Fitting a small helical binder against an exposed sheet

How do you get a helix to hold on to the side of a sheet? This site offers oily side chains that can be sheltered from water, alongside backbone groups and polar residues that need partners if they are covered. Our target is an endonuclease/exonuclease/phosphatase domain-containing protein from Acereae, possibly a single domain of it.

Here is the target: MKTLVWNVRGFGNTRAFQVLLRLKQKHNPDLLFLVETKTDHVHMENVRVKLGFVSTLVVDSIERNGGLCLFWSSQVDINLFSFSQYHIDIQVSSHRDLLWRFTRFLWSSGGGSTASWIDIVTST

And here is the starting design, a 68-residue minibinder: SEIDETGGFAIGFSFPYKIALLSLEKEQNKRGASQELIARYKALASEARTEYDNSMARLKRLKEEAAQ

All structures and binding effects here are computed, not measured, and may be mistaken. Each candidate makes one change to the binder and is compared with the current lead, initially the starting design. A change carries forward only if its candidate takes the lead.

We begin in the first helix. As for glutamine in place of Glu2, the binder ends up with about the same predicted binding. Neither side chain makes steady contact with the target, so removing this charge probably matters little to the interface.

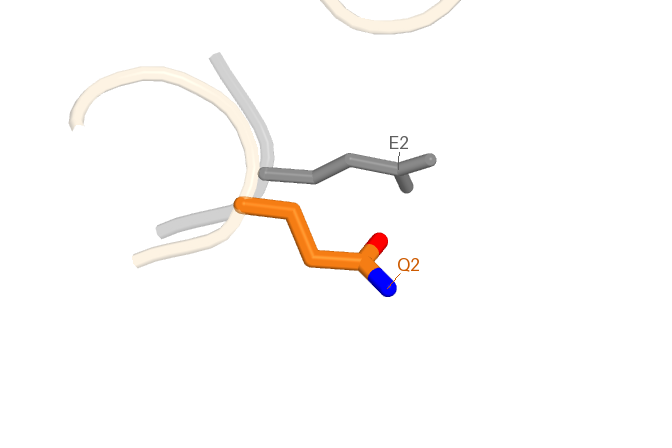
Glutamine in place of Glu2, with the old side chain gray and the new one orange; target residues, blue in these close-ups, are too distant to appear. Dashes in these pictures mark polar contacts in a single prediction; some don't hold up in repeat predictions, and the text doesn't count them.

What isoleucine in place of Leu44 produces is far weaker predicted binding. From the second helix, leucine rests against the target's Leu80 and Phe83; with isoleucine, no reliable arrangement of the complex emerges. Both are oily, but isoleucine branches nearer the backbone, so shape may be the difficulty.

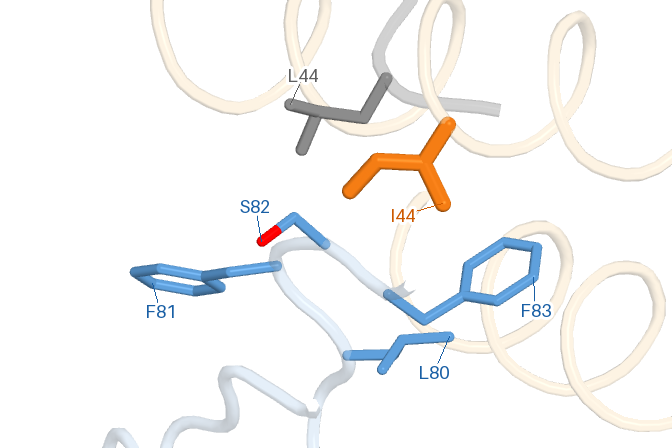
Isoleucine in place of Leu44, beside target Leu80, Phe81, Ser82 and Phe83.

With glutamate in place of Lys18, the modelled association deteriorates sharply. This first-helix lysine lies along the target's Leu57 and Val59, whereas the variant cannot be placed with confidence. Glutamate reverses the charge and offers less hydrocarbon to cover those residues, and either could be responsible.

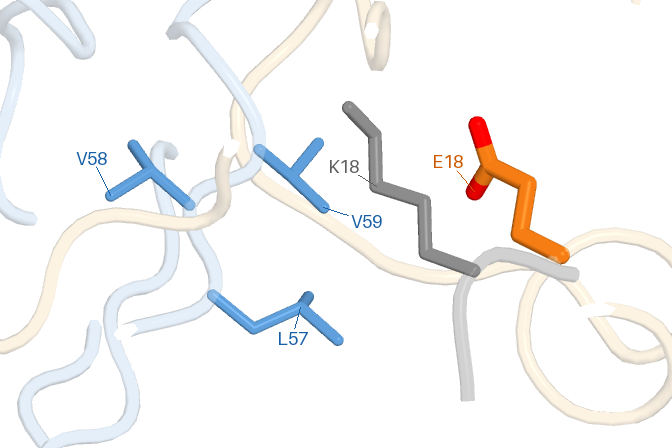
Glutamate in place of Lys18, overlaid on the earlier pose, near target Leu57, Val58 and Val59.

If glutamate were put in place of Leu44, binding would be expected to suffer badly. Leucine's contact with target Leu80 and Phe83 again gives way to an uncertain complex. A charge suits such oily neighbors poorly, but taken together with isoleucine, the result suggests a need for leucine's shape as well.

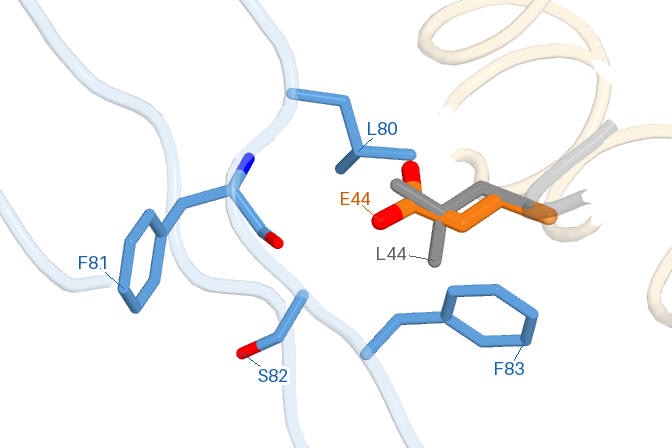
Glutamate in place of Leu44, overlaid on the earlier pose, near target Leu80 and Phe83.

As for isoleucine in place of Phe15, the binder is predicted to bind worse. The ring reaches from the first helix into a hydrophobic patch that includes target Phe33, Leu57, Val59, Leu68, Leu70 and Ile88. Isoleucine keeps only Val59 and Leu68. It may simply fit less well, though we cannot tell whether size or branching is at fault.

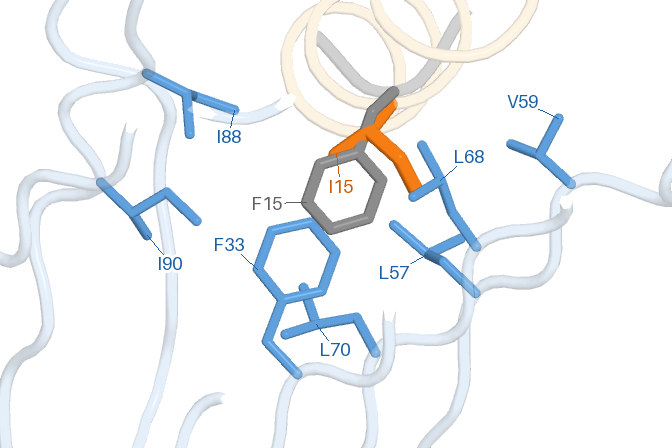
Isoleucine in place of Phe15, among target Phe33, Leu57, Val59, Leu68, Leu70, Ile88 and Ile90.

What leucine in place of Ile19 produces is tighter predicted binding. Isoleucine, a turn further along that helix, meets target Asn79, Leu80 and Ile90. Leucine keeps these and adds Leu57 and Ile78, although nearby binder residues give up some contacts. Branching farther from the backbone plausibly lets it span the strands better. This candidate becomes the current lead.

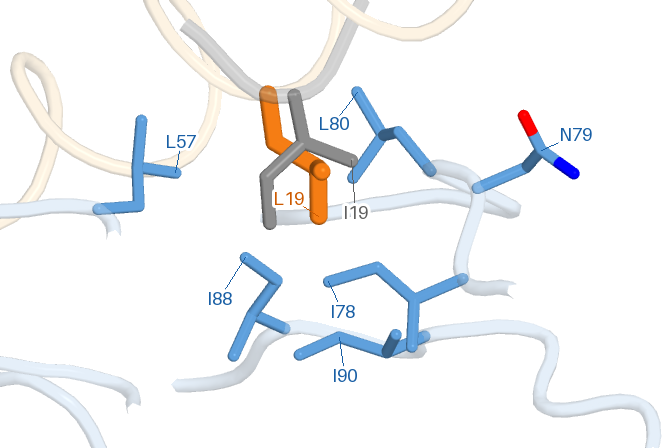
Leucine in place of Ile19, with target Leu57, Ile78, Asn79, Leu80, Ile88 and Ile90.

With leucine in place of Phe13, the computed association deteriorates. The first-helix ring touches target Phe83 and Gln85, while leucine reaches only Phe83, and the binder's Asp4 and Ile11 lose contacts too. A broad, flat side chain may be better at bridging this strand and the adjoining loop.

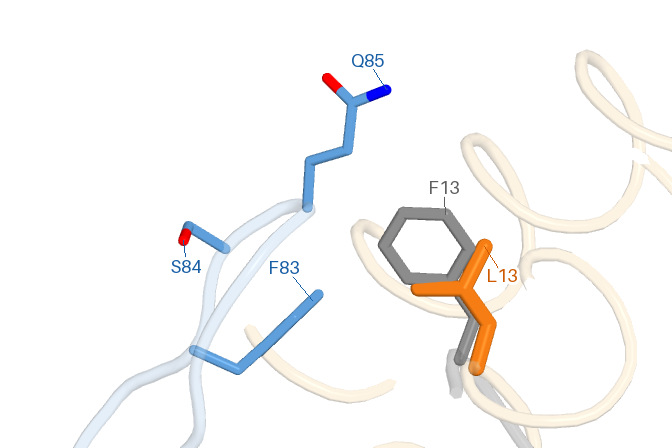
Leucine in place of Phe13, beside target Phe83, Ser84 and Gln85.

If arginine were put in place of Lys26, the prediction is that binding would be compromised. Late in the first helix, lysine forms a salt bridge with target Asp77 and hydrogen bonds to Asn79 and the backbone of Ile78. Arginine retains only the backbone bond. The charge is unchanged, so lysine's compact tip probably fits these partners better.

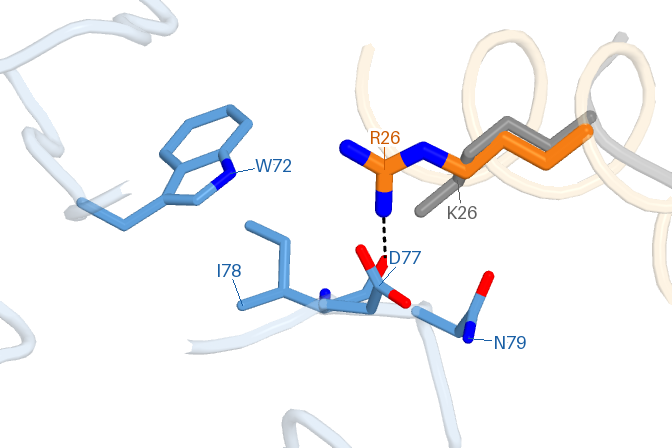
Arginine in place of Lys26, near target Trp72, Asp77, Ile78 and Asn79.

As for asparagine in place of Ser23, predicted binding ends up much as before. Serine, in the first helix, hydrogen bonds to target Asn79 and the backbone of Leu80. Asparagine does both and also bonds to the target's Ile78 backbone, but binder Lys26 loses its own bond there. That looks like an even trade.

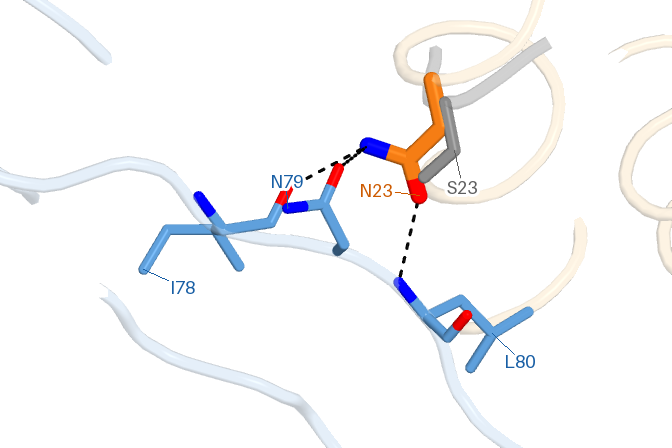
Asparagine in place of Ser23, alongside target Ile78, Asn79 and Leu80.

What methionine in place of Leu22 produces is essentially unaltered binding in the model. Both lean from the first helix onto target Trp72, and methionine also reaches Ile78. Either oily chain seems adequate, and the extra contact brings no clear benefit.

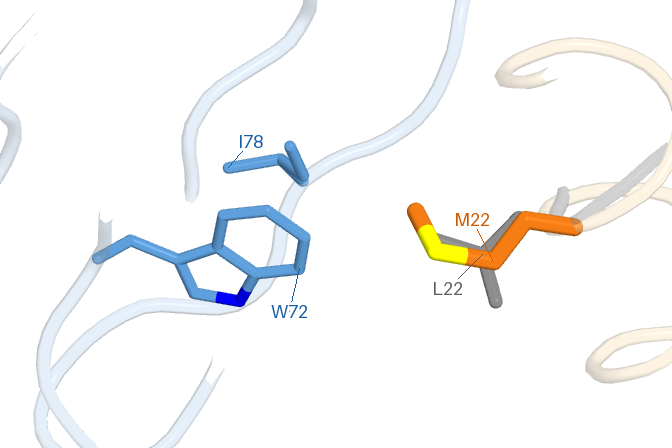
Methionine in place of Leu22, against target Trp72 and Ile78.

With phenylalanine in place of Tyr41, the predicted association deteriorates greatly. This second-helix tyrosine only grazes target Asn79 and Leu80. Phenylalanine settles against Asn79 and Phe81, but the binder shifts, and its Asp4 and Ile11 lose contacts. The hydroxyl may help maintain the binder's orientation, though the contacts do not show how.

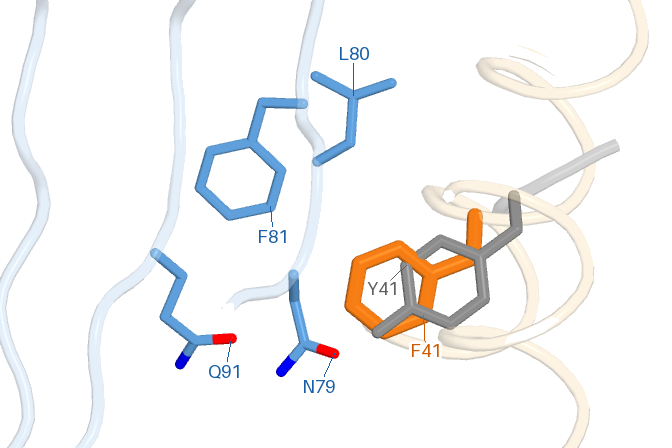
Phenylalanine in place of Tyr41, near target Asn79, Leu80, Phe81 and Gln91.

If tyrosine were put in place of Ala20, binding would be expected to fall steeply. Alanine, in the first helix, just brushes target Leu80, and with tyrosine no dependable binding geometry is found. Presumably there is no room for a large ring.

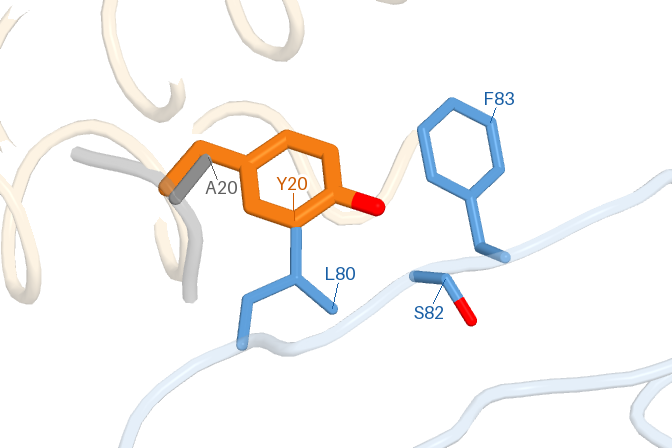
Tyrosine in place of Ala20, overlaid on the earlier pose, near target Leu80, Ser82 and Phe83.

As for aspartate in place of Glu47, the binder is predicted to bind about as well as before. Both acids lie against target Phe83 from the second helix, so the shorter chain apparently reaches far enough.

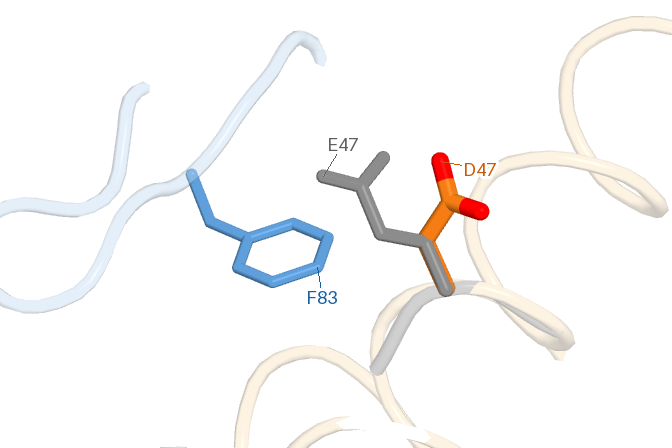
Aspartate in place of Glu47, beside target Phe83.

What lysine in place of Ala48 produces is much weaker computed binding. This second-helix alanine also sits against target Phe83, but lysine leaves the complex without a convincing structure. A long, charged chain probably cannot fit where a methyl group meets the ring.

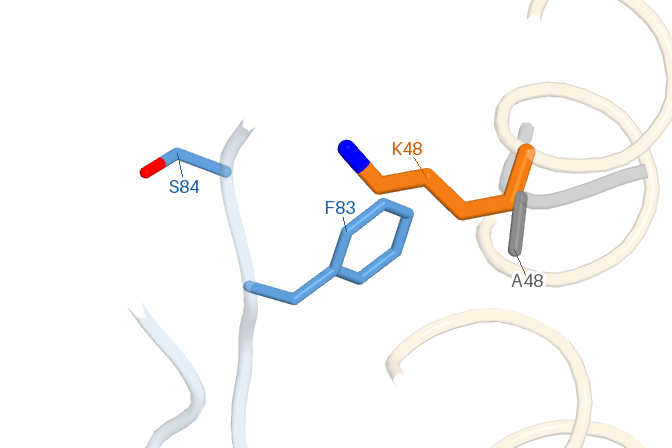
Lysine in place of Ala48, overlaid on the earlier pose, near target Phe83 and Ser84.

With asparagine in place of Phe15, the modelled association deteriorates severely. The ring occupies the oily patch around target Phe33, Leu57 and Leu68, whereas the asparagine variant has no trustworthy placement. An amide there would likely give up water without finding hydrogen-bond partners.

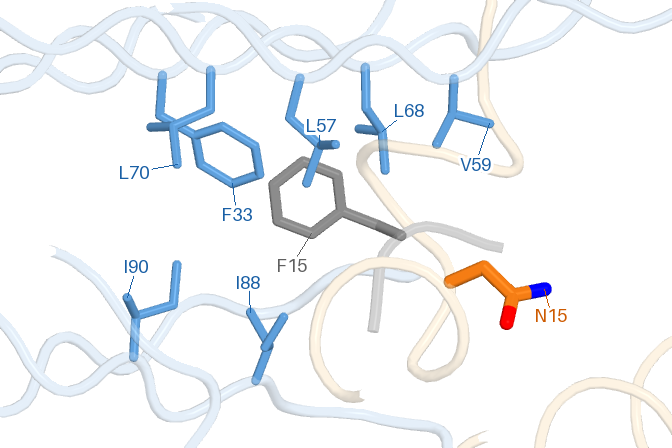
Asparagine in place of Phe15, overlaid on the earlier pose, among target residues including Phe33, Leu57 and Leu68.

If arginine were put in place of Lys63, predicted binding would be practically untouched. Either residue, late in the second helix, forms a salt bridge with the target's Glu63. That partner sits in a loop, which may accommodate either shape of positive charge.

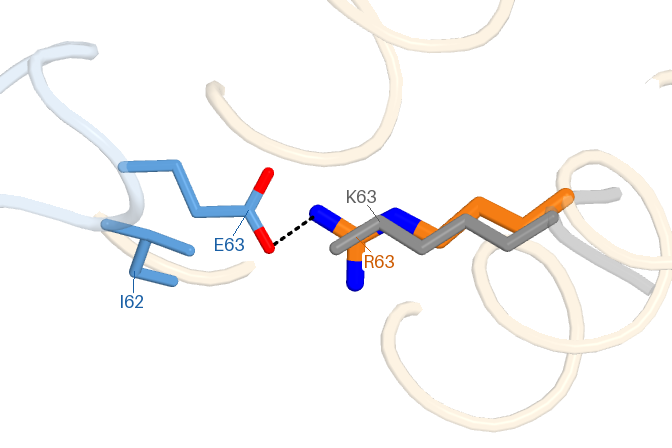
Arginine in place of Lys63, near target Ile62 and Glu63.

As for alanine in place of Pro16, the binder ends up binding better in the prediction. Proline touches target Leu80, Phe83 and Ile88; alanine keeps only Phe83, while binder Phe9 gains target Tyr86. The local contacts do not explain the gain. Proline lacks the backbone hydrogen a helix uses for bonding, so alanine may steady the first helix. This candidate becomes the current lead, retaining Leu19.

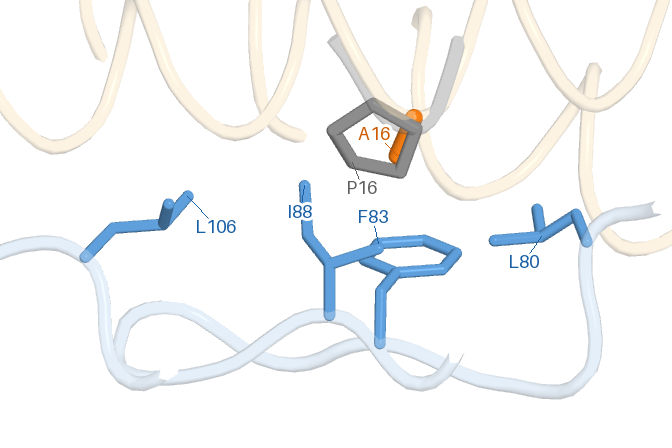
Alanine in place of Pro16, with target Leu80, Phe83, Ile88 and Leu106.

What alanine in place of Phe15 produces is roughly unaltered predicted binding. Of the ring's whole hydrophobic patch, alanine touches only target Leu68, so the contacts cannot account for this. Perhaps a small nonpolar residue avoids the awkward fit of isoleucine and the polarity of asparagine. But those were tried before Ala16 arrived, and the background may matter.

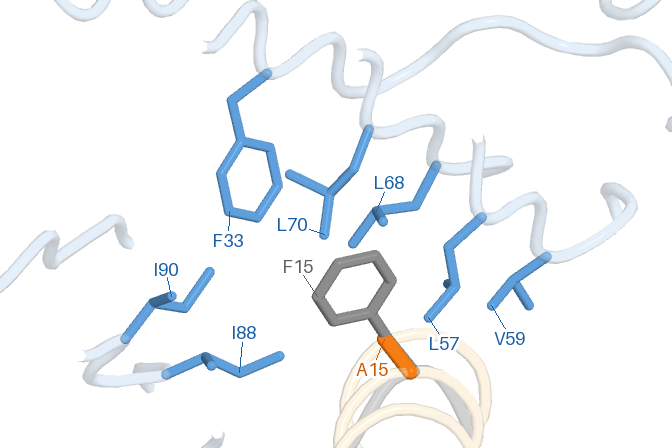
Alanine in place of Phe15, among target residues including Phe33, Val59 and Leu68.

With leucine in place of Ala10, the computed association seems to hold. Alanine, early in the first helix, scarcely reaches target Ile62, while leucine makes real contact. Covering this loop residue apparently adds little.

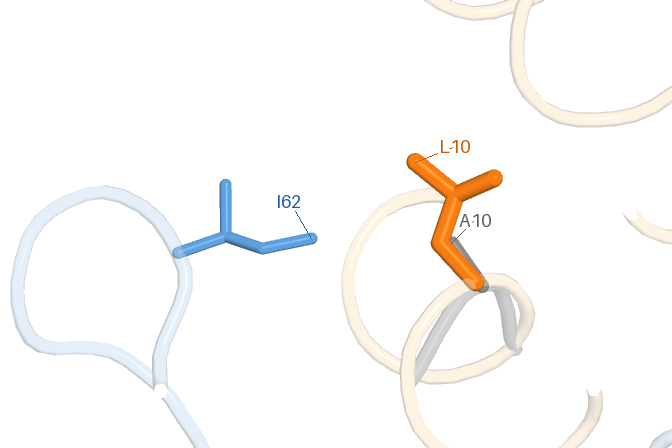
Leucine in place of Ala10, beside target Ile62.

The best design overall carries leucine in place of Ile19 and alanine in place of Pro16. It is predicted to bind far better than the start, with a confidently modelled interface.

Its sequence is: SEIDETGGFAIGFSFAYKLALLSLEKEQNKRGASQELIARYKALASEARTEYDNSMARLKRLKEEAAQ

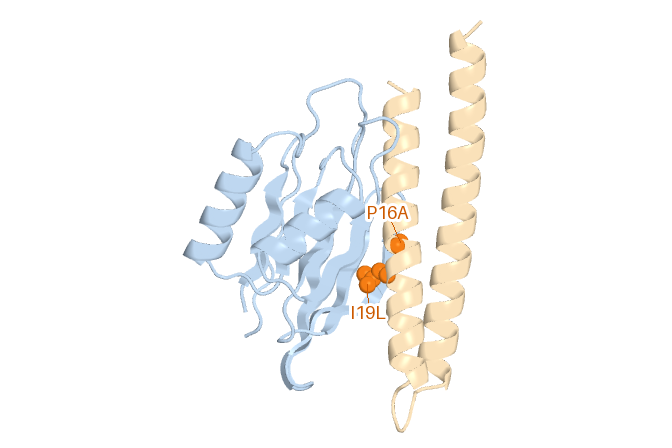
The final complex, with the target pale blue, the binder pale orange and the changed side chains as orange spheres.

So what does this target want? The predictions favor an oily binder face with carefully matched shapes: Leu19 spanning target Leu57, Ile78 and Leu80, Leu44 against target Leu80 and Phe83, and an aromatic Phe13 beside target Phe83 and Gln85. They favor alanine over proline at binder position 16, and small residues at 20 and 48. Binder Phe15 covers the hydrophobic patch, although alanine is tolerated in the final background.

Around that face, they favor keeping the binder's Lys18, Tyr41 and Lys26, the last paired with target Asp77. Binder position 23 accepts serine or asparagine for hydrogen bonding, 22 takes leucine or methionine, 47 either acid, and 63 lysine or arginine. They argue against isoleucine at binder positions 15, 19 and 44, against polar or acidic replacements facing the oily surface, and against bulk where alanine fits closely. Above all, the predictions favor a good fit, since more contacts do not always mean tighter predicted binding.